Mutations at a nanobody interface with UPF0342 protein TR13x_01550

A methionine offers a flexible, greasy foothold on the helical surface of the target, UPF0342 protein TR13x_01550 from Bacillota. The starting nanobody leans on it with both its framework and its binding loops, or CDRs.

Target sequence: MNVYDAAHNLARAIKNSDEYKEYLRKQEKVFANEKTREMVIDFRKKTMEVQMEQMTGKEVSQEKLEQLKKIEEIIMSNPVIREFFMAEMRFGQMMSDIYKILGESINIDLGIEDNIR

Starting nanobody: QVQLQESGGGLVQPGGSLRLSCAASGFPFSFSAMSWVRQAPGEGREWVSDILSSGSTAFYADSVKGRFTIARDNVKNTLYLLMDSLKSDDTAVYYCARRNPSSGPLDYGVGHWGQGTQVTVSS

Predicted starting complex, target first:
Amino acid sequence: MNVYDAAHNLARAIKNSDEYKEYLRKQEKVFANEKTREMVIDFRKKTMEVQMEQMTGKEVSQEKLEQLKKIEEIIMSNPVIREFFMAEMRFGQMMSDIYKILGESINIDLGIEDNIR
Amino acid sequence: QVQLQESGGGLVQPGGSLRLSCAASGFPFSFSAMSWVRQAPGEGREWVSDILSSGSTAFYADSVKGRFTIARDNVKNTLYLLMDSLKSDDTAVYYCARRNPSSGPLDYGVGHWGQGTQVTVSS
Repeated sequence: MNVYDAAHNLARAIKNSDEYKEYLRKQEKVFANEKTREMVIDFRKKTMEVQMEQMTGKEVSQEKLEQLKKIEEIIMSNPVIREFFMAEMRFGQMMSDIYKILGESINIDLGIEDNIR
Repeated sequence: QVQLQESGGGLVQPGGSLRLSCAASGFPFSFSAMSWVRQAPGEGREWVSDILSSGSTAFYADSVKGRFTIARDNVKNTLYLLMDSLKSDDTAVYYCARRNPSSGPLDYGVGHWGQGTQVTVSS
């Protein structure tokens, strides 16, 4: 089996996984309702804005951070939205494991060692 | 850079208790929801529990509800999992995970999980 055939087999296995199927099922429930779709998109945007401000060294106001905490409590009280984020996390964890397997299994020896005398 | 380090695992008899800890650094811990997940040999990862940023709201998988308690210390940047009434089915590596709602599932990199701590419940 060449490497590209193996990659296609892996993609098929991912698509058939319970993690991927549950992620898609939960996403569909959230996005089928305009209100829940808008809540999720808004929460992601606000979270991204705070993260970008922190990465650029800007101080994020305590008021903005406390507002984000309140939004989190409201959003996660909605079971449709909560179950979607849980399914997303499970699928994301599976993908992270796959990346780790690839990264750890493929060792590249550059021939660089400590000074040998 | 984001670092998560789990500890407190070990070998315990059925019915026993353990307390897991996760030391966090490199991100605003007190403004991040946190999770425990576990992985038994040969299985995918199973979600165990979530705790929201404030520490006052938590959710549990049905398989652990009433037996496990998630908690956080936002001063020490530490996440906890108190495990009581342990069963052989609880044998797994336990990971703490940072929740990042701005990331999609393909963006969960190494910096979102710890290395894990082994819990073994002898049968």

That residue is target Met89, and the site also includes aromatic Phe43 and Phe85 and polar Gln51 and Glu72. Numbering is sequential along each chain and follows no antibody scheme. All structures here are computed, and each outcome comes from comparing predicted interfaces, with nothing measured. Every mutant is built on the best design so far, called the template.

1. A33F/L52S changes Ala33 in CDR1, which only grazes target Glu72, and Leu52 in CDR2, which rests against target Glu72, Glu73 and Met76. The mutant is a better predicted binder and becomes the template. The nanobody shifts, with Phe33 meeting target Phe43, Phe85 and Met89 and Ser52 hydrogen-bonding to Glu72. An aromatic ring suits the hydrophobic patch and a hydroxyl suits the carboxylate, so either mutation or both may contribute.

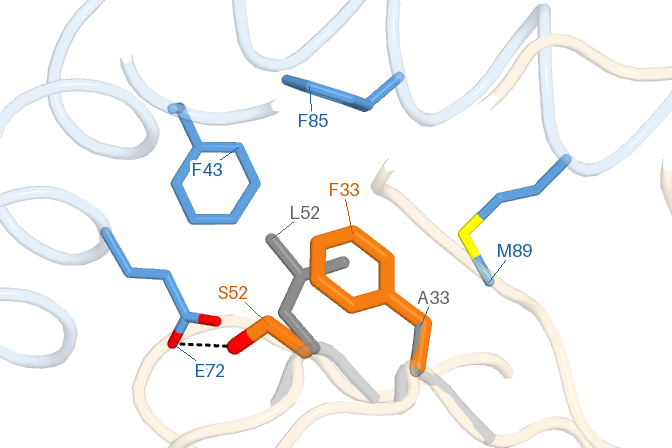
A33F/L52S, with the old binder laid onto the new pose, shows old side chains in gray, new ones in orange and target Phe43, Glu72, Phe85 and Met89 in blue. The close-ups each come from a single predicted structure, whose polar contacts are dashed; a bond that most other predictions lack is treated as absent in the text.

2. F59S/Y108V replaces Phe59 in CDR2, which lies against target Met76, Arg82 and Met86, and Tyr108 in CDR3, which has no steady contact. A poorer predicted binder results. In a shifted pose, Val108 reaches target Tyr99, but Ser59 only brushes Met86, and binder Asp50 loses its salt bridge to target Arg90. Lost packing at position 59 is a plausible cause.

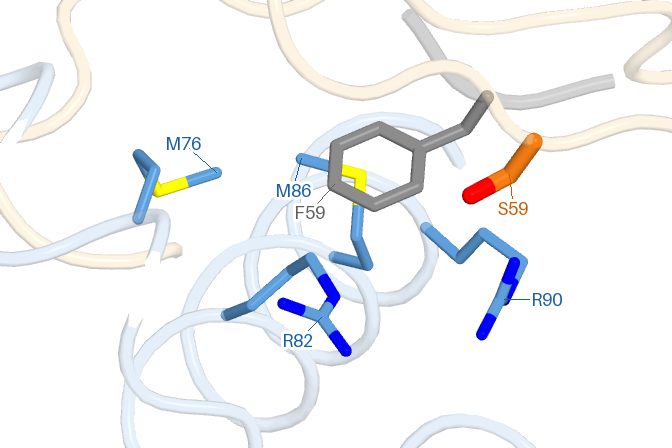
F59S is shown beside target Met76, Arg82, Met86 and Arg90.

3. F31L/F59M alters Phe59 again, along with Phe31 in CDR1, which contacts target Val50, Gln54, Leu65 and Leu68 and hydrogen-bonds through its backbone to Gln51. This is a better predicted binder, and both mutations carry forward. Leu31 keeps the backbone bond and settles against target Val50 and Gln51, while Met59 retains only Met86. Binder Arg99 gains a hydrogen bond to target Ser96. Leucine may fit more comfortably, though this pair alone cannot assign credit.

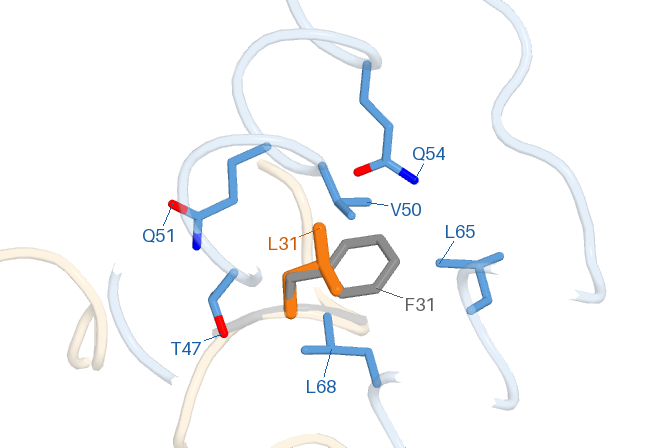
F31L appears among target Val50, Gln51, Gln54, Leu65 and Leu68.

4. S35L/G111L puts leucines at Ser35 in CDR1, which skims target Met89, and Gly111 in CDR3, which has no steady partner. The mutant is a far poorer predicted binder. It cannot be placed reliably on the target, so its contacts are unknown. Either leucine might crowd a position that needs a small residue.

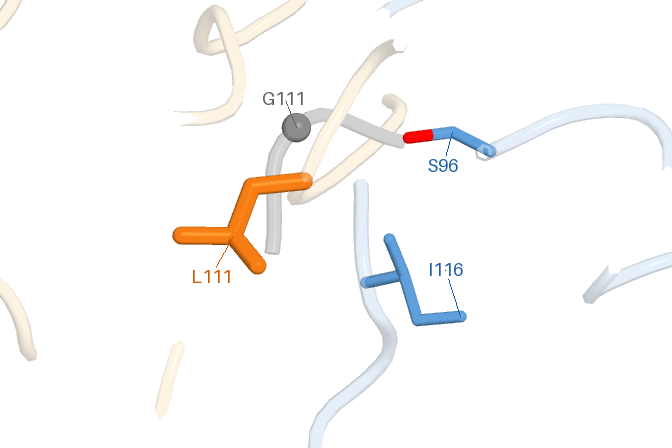
G111L is laid onto the template's pose near target Ser96 and Ile116.

5. L31F restores phenylalanine where Leu31 touches target Val50 and Gln51. On its own, the reversal makes a much poorer predicted binder. The ring reaches target Gln54, Leu65 and Leu68 again, but the backbone bond to Gln51 disappears, as does the bond from binder Ser56 to target Glu72. In this template, the larger side chain seems to disturb how the loops sit, which points to leucine as the useful part of mutant 3.

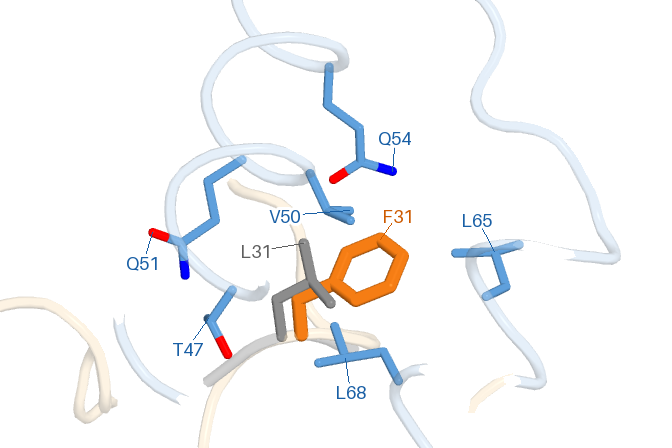
L31F is shown with target Val50, Gln51, Gln54, Leu65 and Leu68.

6. P105R/G111L combines leucine at Gly111 with arginine at Pro105, a CDR3 residue nestled against target Tyr23, Glu88 and Phe91. The result is a far poorer predicted binder, with no dependable pose. A long, charged side chain may fit badly where a compact ring meets aromatics, but G111L could also account for the loss.

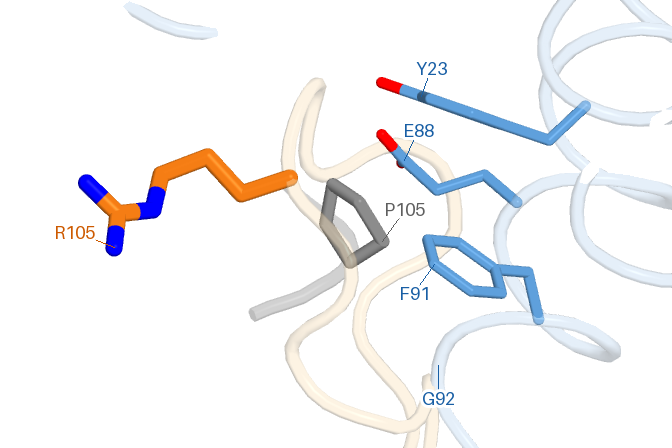
P105R is laid onto the template's pose beside target Tyr23, Glu88, Phe91 and Gly92.

7. S54Y/H112W enlarges Ser54 in CDR2, which touches target Lys69 and hydrogen-bonds to Glu72, and His112 in CDR3, which makes no lasting contact. As a predicted binder the mutant is about equal to the template, which stays. Tyr54 lies along target Leu68, Lys69 and Glu72, keeping the backbone bond but losing the side-chain bond, while Trp112 finds no partner. New packing may offset the lost bond.

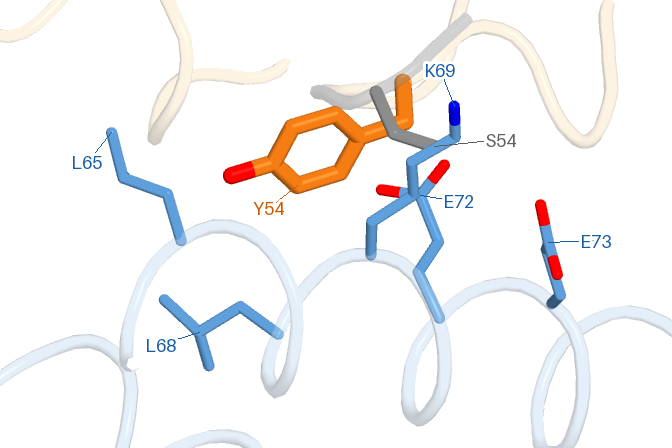
S54Y appears beside target Leu68, Lys69 and Glu72.

8. G111M changes only Gly111, which has no steady contact with the target. This mutant is a far poorer predicted binder, and its placement is uncertain. Direct contacts do not explain the loss. Glycine may permit a backbone shape or a tight fit that CDR3 needs, which would also be consistent with both G111L mutants.

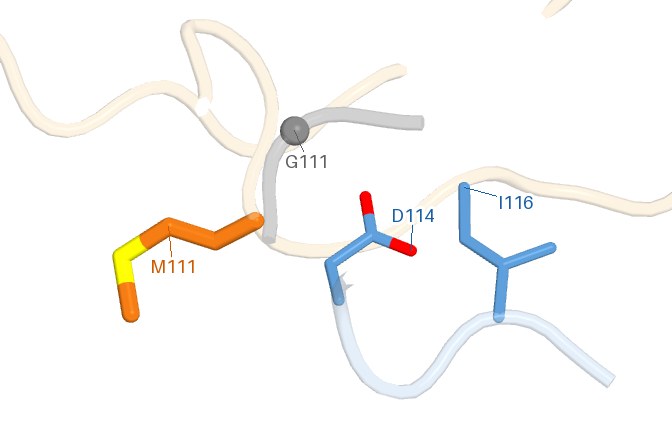
G111M is shown near target Asp114 and Ile116.

9. L31F/N100Q changes Leu31, which adjoins target Val50 and Gln51, and Asn100 in CDR3, which hydrogen-bonds to that same glutamine. The pair gives a much poorer predicted binder without a reliable pose. L31F is already costly alone, so the effect of lengthening the amide at position 100 remains unclear.

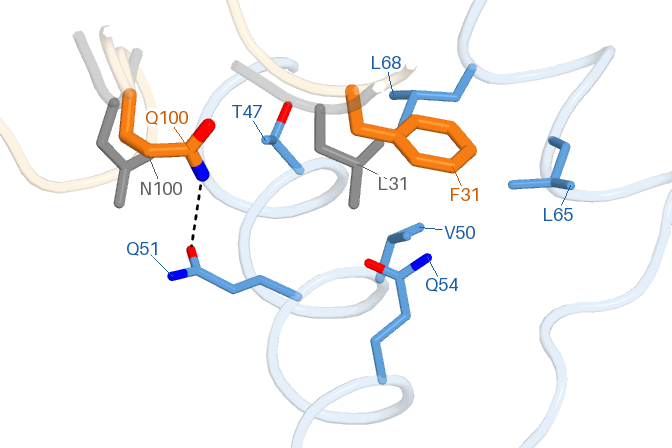
L31F/N100Q is shown with target Thr47, Val50, Gln51 and Gln54.

10. S52Y/L106F replaces Ser52, hydrogen-bonded to target Glu72, and Leu106 in CDR3, which touches target Met95. The mutant is a poorer predicted binder. Tyr52 moves to target Met76 and Arg82, bonding to the latter's backbone, and Phe106 adds contact with Phe91. Binder positions 52 and 56 both lose their bonds to Glu72, which may outweigh the added packing and a regained salt bridge from binder Asp50 to target Arg90.

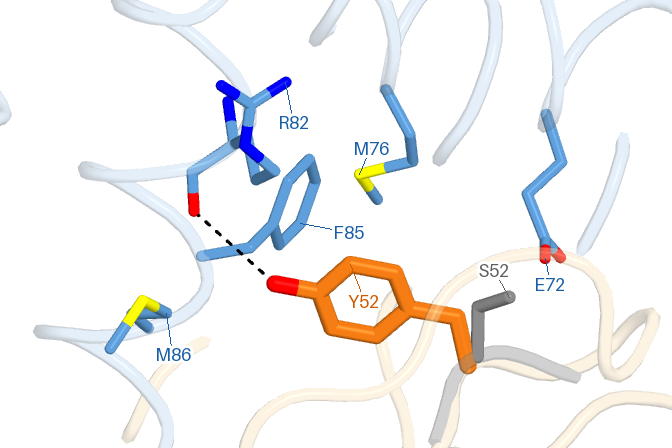
S52Y appears among target Glu72, Met76, Arg82, Phe85 and Met86.

11. F33R substitutes arginine for Phe33, whose ring sits against target Phe43, Phe85 and Met89. A far poorer predicted binder follows, and no trustworthy complex emerges. The likely cost is losing aromatic packing while forcing a charge into a hydrophobic patch, even with target Glu72 nearby.

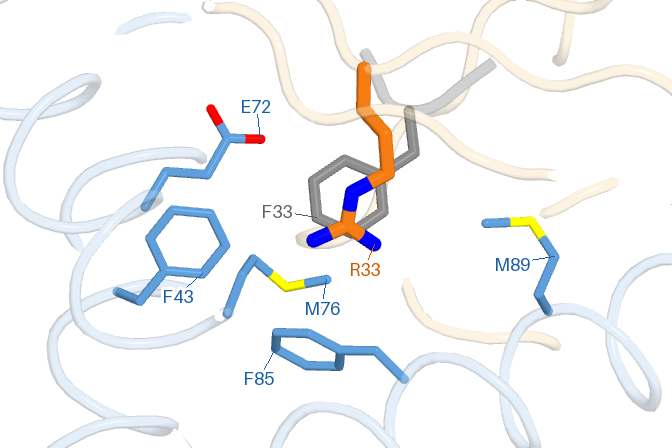
F33R is shown with target Phe43, Glu72, Met76, Phe85 and Met89.

12. L31D/M34Q makes CDR1 more polar at Leu31, beside target Val50 and Gln51, and at Met34, which scarcely reaches target Met89. It is a much poorer predicted binder, with no settled pose. Aspartate is an unlikely match for valine, and glutamine might weaken the nanobody's internal packing, but the effects cannot be separated.

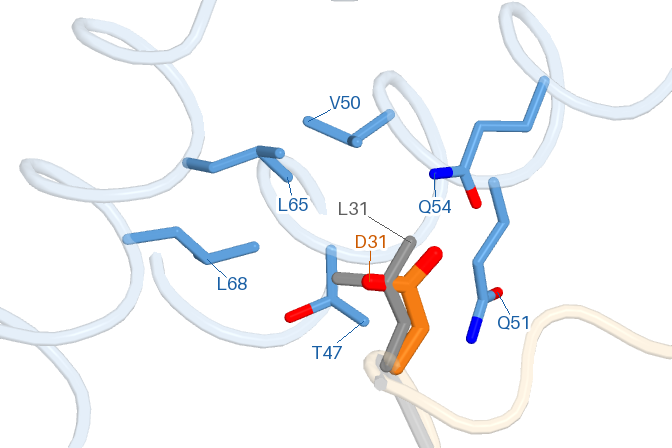
L31D is laid onto the template's pose near target Val50, Gln51, Leu65 and Leu68.

13. V110I adds a carbon to Val110 in CDR3, which lightly touches target Ser96. The mutant is neither a better nor a poorer predicted binder to any clear degree, so the template keeps valine. Ile110 makes no steady contact, suggesting that this conservative change lies outside the working interface.

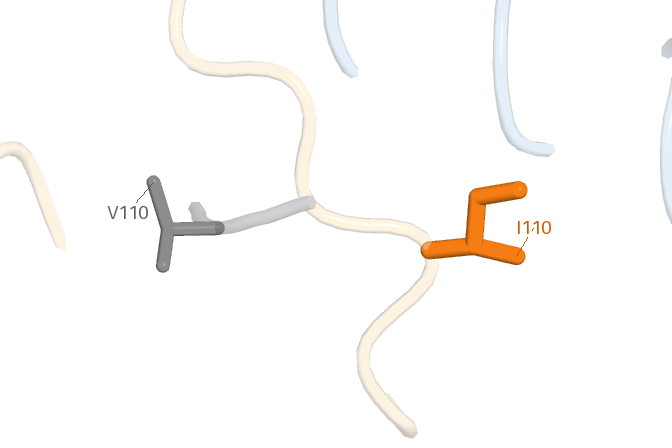
V110I is shown with the old binder laid onto the new pose and no target residue close enough to draw.

14. L31Y/P101V changes Leu31, next to target Val50 and Gln51, and Pro101 in CDR3, which rests on target Phe43 and hydrogen-bonds through its backbone to Arg44. Together they make a far poorer predicted binder whose position is unresolved. Tyrosine may share phenylalanine's difficulty at position 31, and removing proline may loosen CDR3.

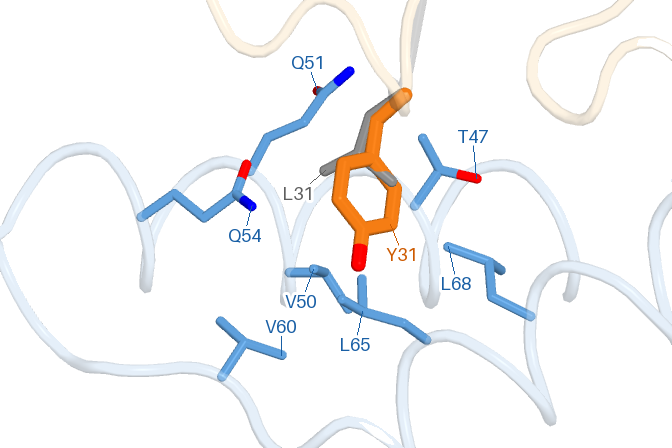
L31Y is laid onto the template's pose among target Val50, Gln51, Gln54, Leu65 and Leu68.

15. S56T/G111S adds a methyl group to Ser56 in CDR2, a hydrogen-bond partner of target Glu72, and a small side chain to the noncontacting Gly111. The mutant is a much poorer predicted binder and cannot be positioned with confidence. Even serine may be unsuitable at position 111, although branching at position 56 could also interfere.

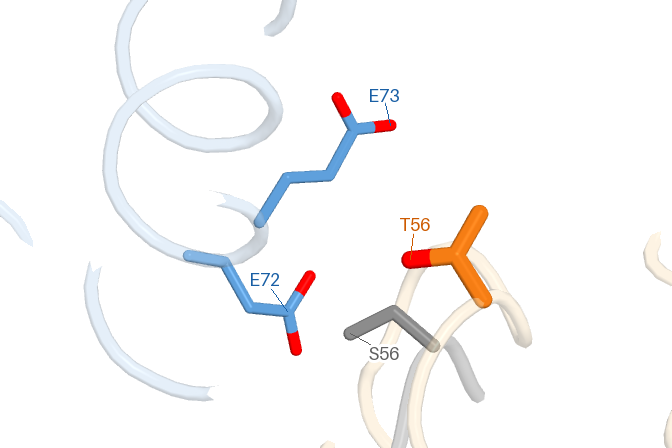
S56T appears beside target Glu72 and Glu73.

16. M59F returns phenylalanine to the position where Met59 touches target Met86. This gives a better predicted binder and a new template. Phe59 spans target Arg82 and Met86, and binder Asp50 recovers its salt bridge to target Arg90. The broad ring probably covers these long side chains better than methionine does, again implying that Leu31 supplies the gain in mutant 3.

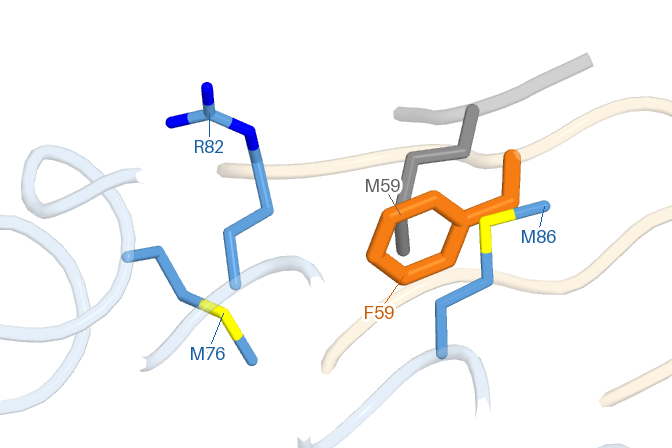
M59F is shown with target Met76, Arg82 and Met86.

17. P101F/P105S replaces Pro101, at target Phe43 and Arg44, and Pro105, at target Tyr23, Glu88 and Phe91. The outcome is a far poorer predicted binder. The pose shifts, leaving Ser105 in glancing contact with target Gly92 and Ser96. Phe101 lands on target Phe85 and Met89, while binder Phe33 loses Phe43 and Phe85. The new ring may compete for that patch, and the loop may need its prolines to hold its shape.

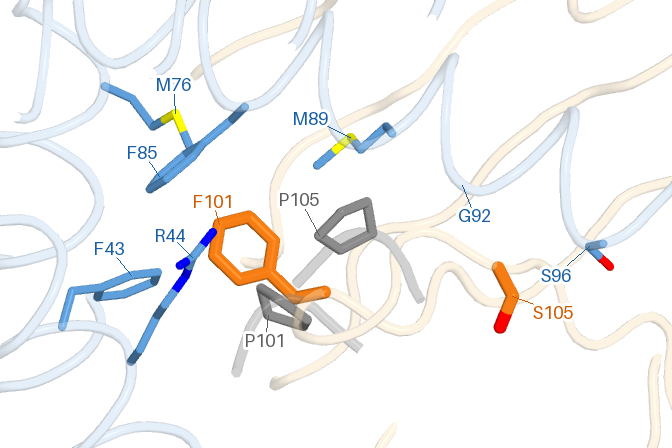
P101F/P105S appears with target Phe43, Arg44, Phe85, Met89, Gly92 and Ser96.

18. F33W/F59I changes Phe33, now against target Phe43, Met76, Phe85 and Met89, and Phe59, against target Arg82 and Met86. The mutant is a poorer predicted binder. Trp33 keeps those partners and adds a hydrogen bond to target Glu72, but Ile59 loses Arg82 and binder Trp47 loses Met86. Thinner packing around position 59 may be responsible, though tryptophan's bulk cannot be excluded.

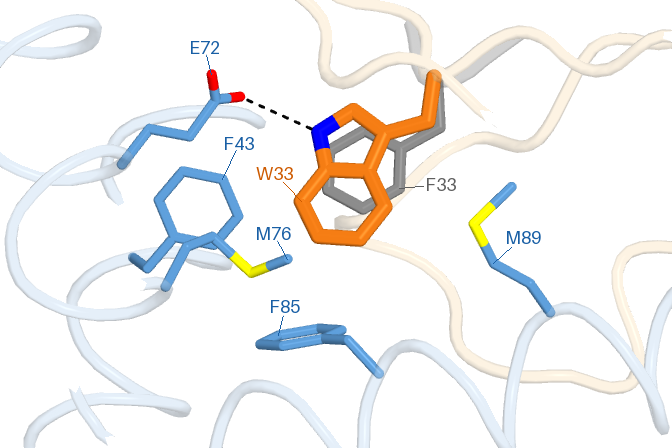
F33W is shown among target Phe43, Glu72, Met76, Phe85 and Met89.

The best design overall is mutant 16, which differs from the start by F31L/A33F/L52S. It is a far better predicted binder than the starting nanobody, and its interface is modelled with confidence.

Final nanobody: QVQLQESGGGLVQPGGSLRLSCAASGFPFSLSFMSWVRQAPGEGREWVSDISSSGSTAFYADSVKGRFTIARDNVKNTLYLLMDSLKSDDTAVYYCARRNPSSGPLDYGVGHWGQGTQVTVSS

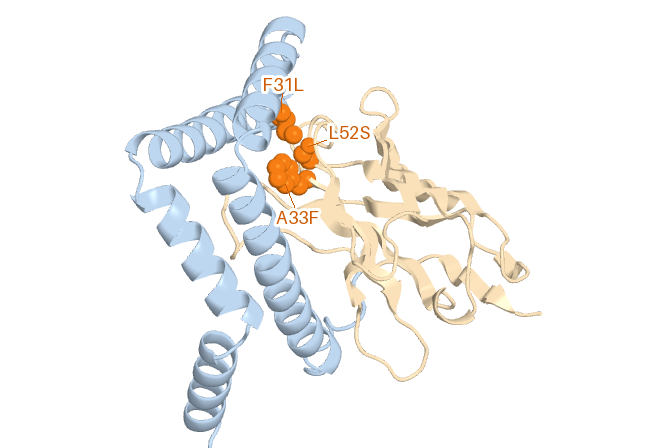
The whole final complex shows the target in pale blue and the binder in pale orange, with side chains that differ from the start as orange spheres.

Against this target, the predictions favor hydrophobic side chains matched in size to their patches. Binder Phe33 covers target Phe43, Met76, Phe85 and Met89, Phe59 spans target Arg82 and Met86, and Leu31 fits beside target Val50 and Gln51. Around target Glu72, they favor small hydrogen-bonding residues in CDR2, including Ser52 and Ser56, although neither is tested alone. In CDR3, the preferred design keeps Asn100 and Ser102 bonded to target Gln51, Pro101 and Pro105 against target aromatics, and glycine at position 111.

The clearest things to avoid are arginine at binder position 33, phenylalanine at 31 and bulk at 111. Paired mutations also caution against tyrosine or aspartate at 31, a large residue at 52, serine or isoleucine at 59 and replacing the CDR3 prolines. Extra packing is most promising when it leaves the loops seated and their hydrogen bonds to target Gln51 and Glu72 intact.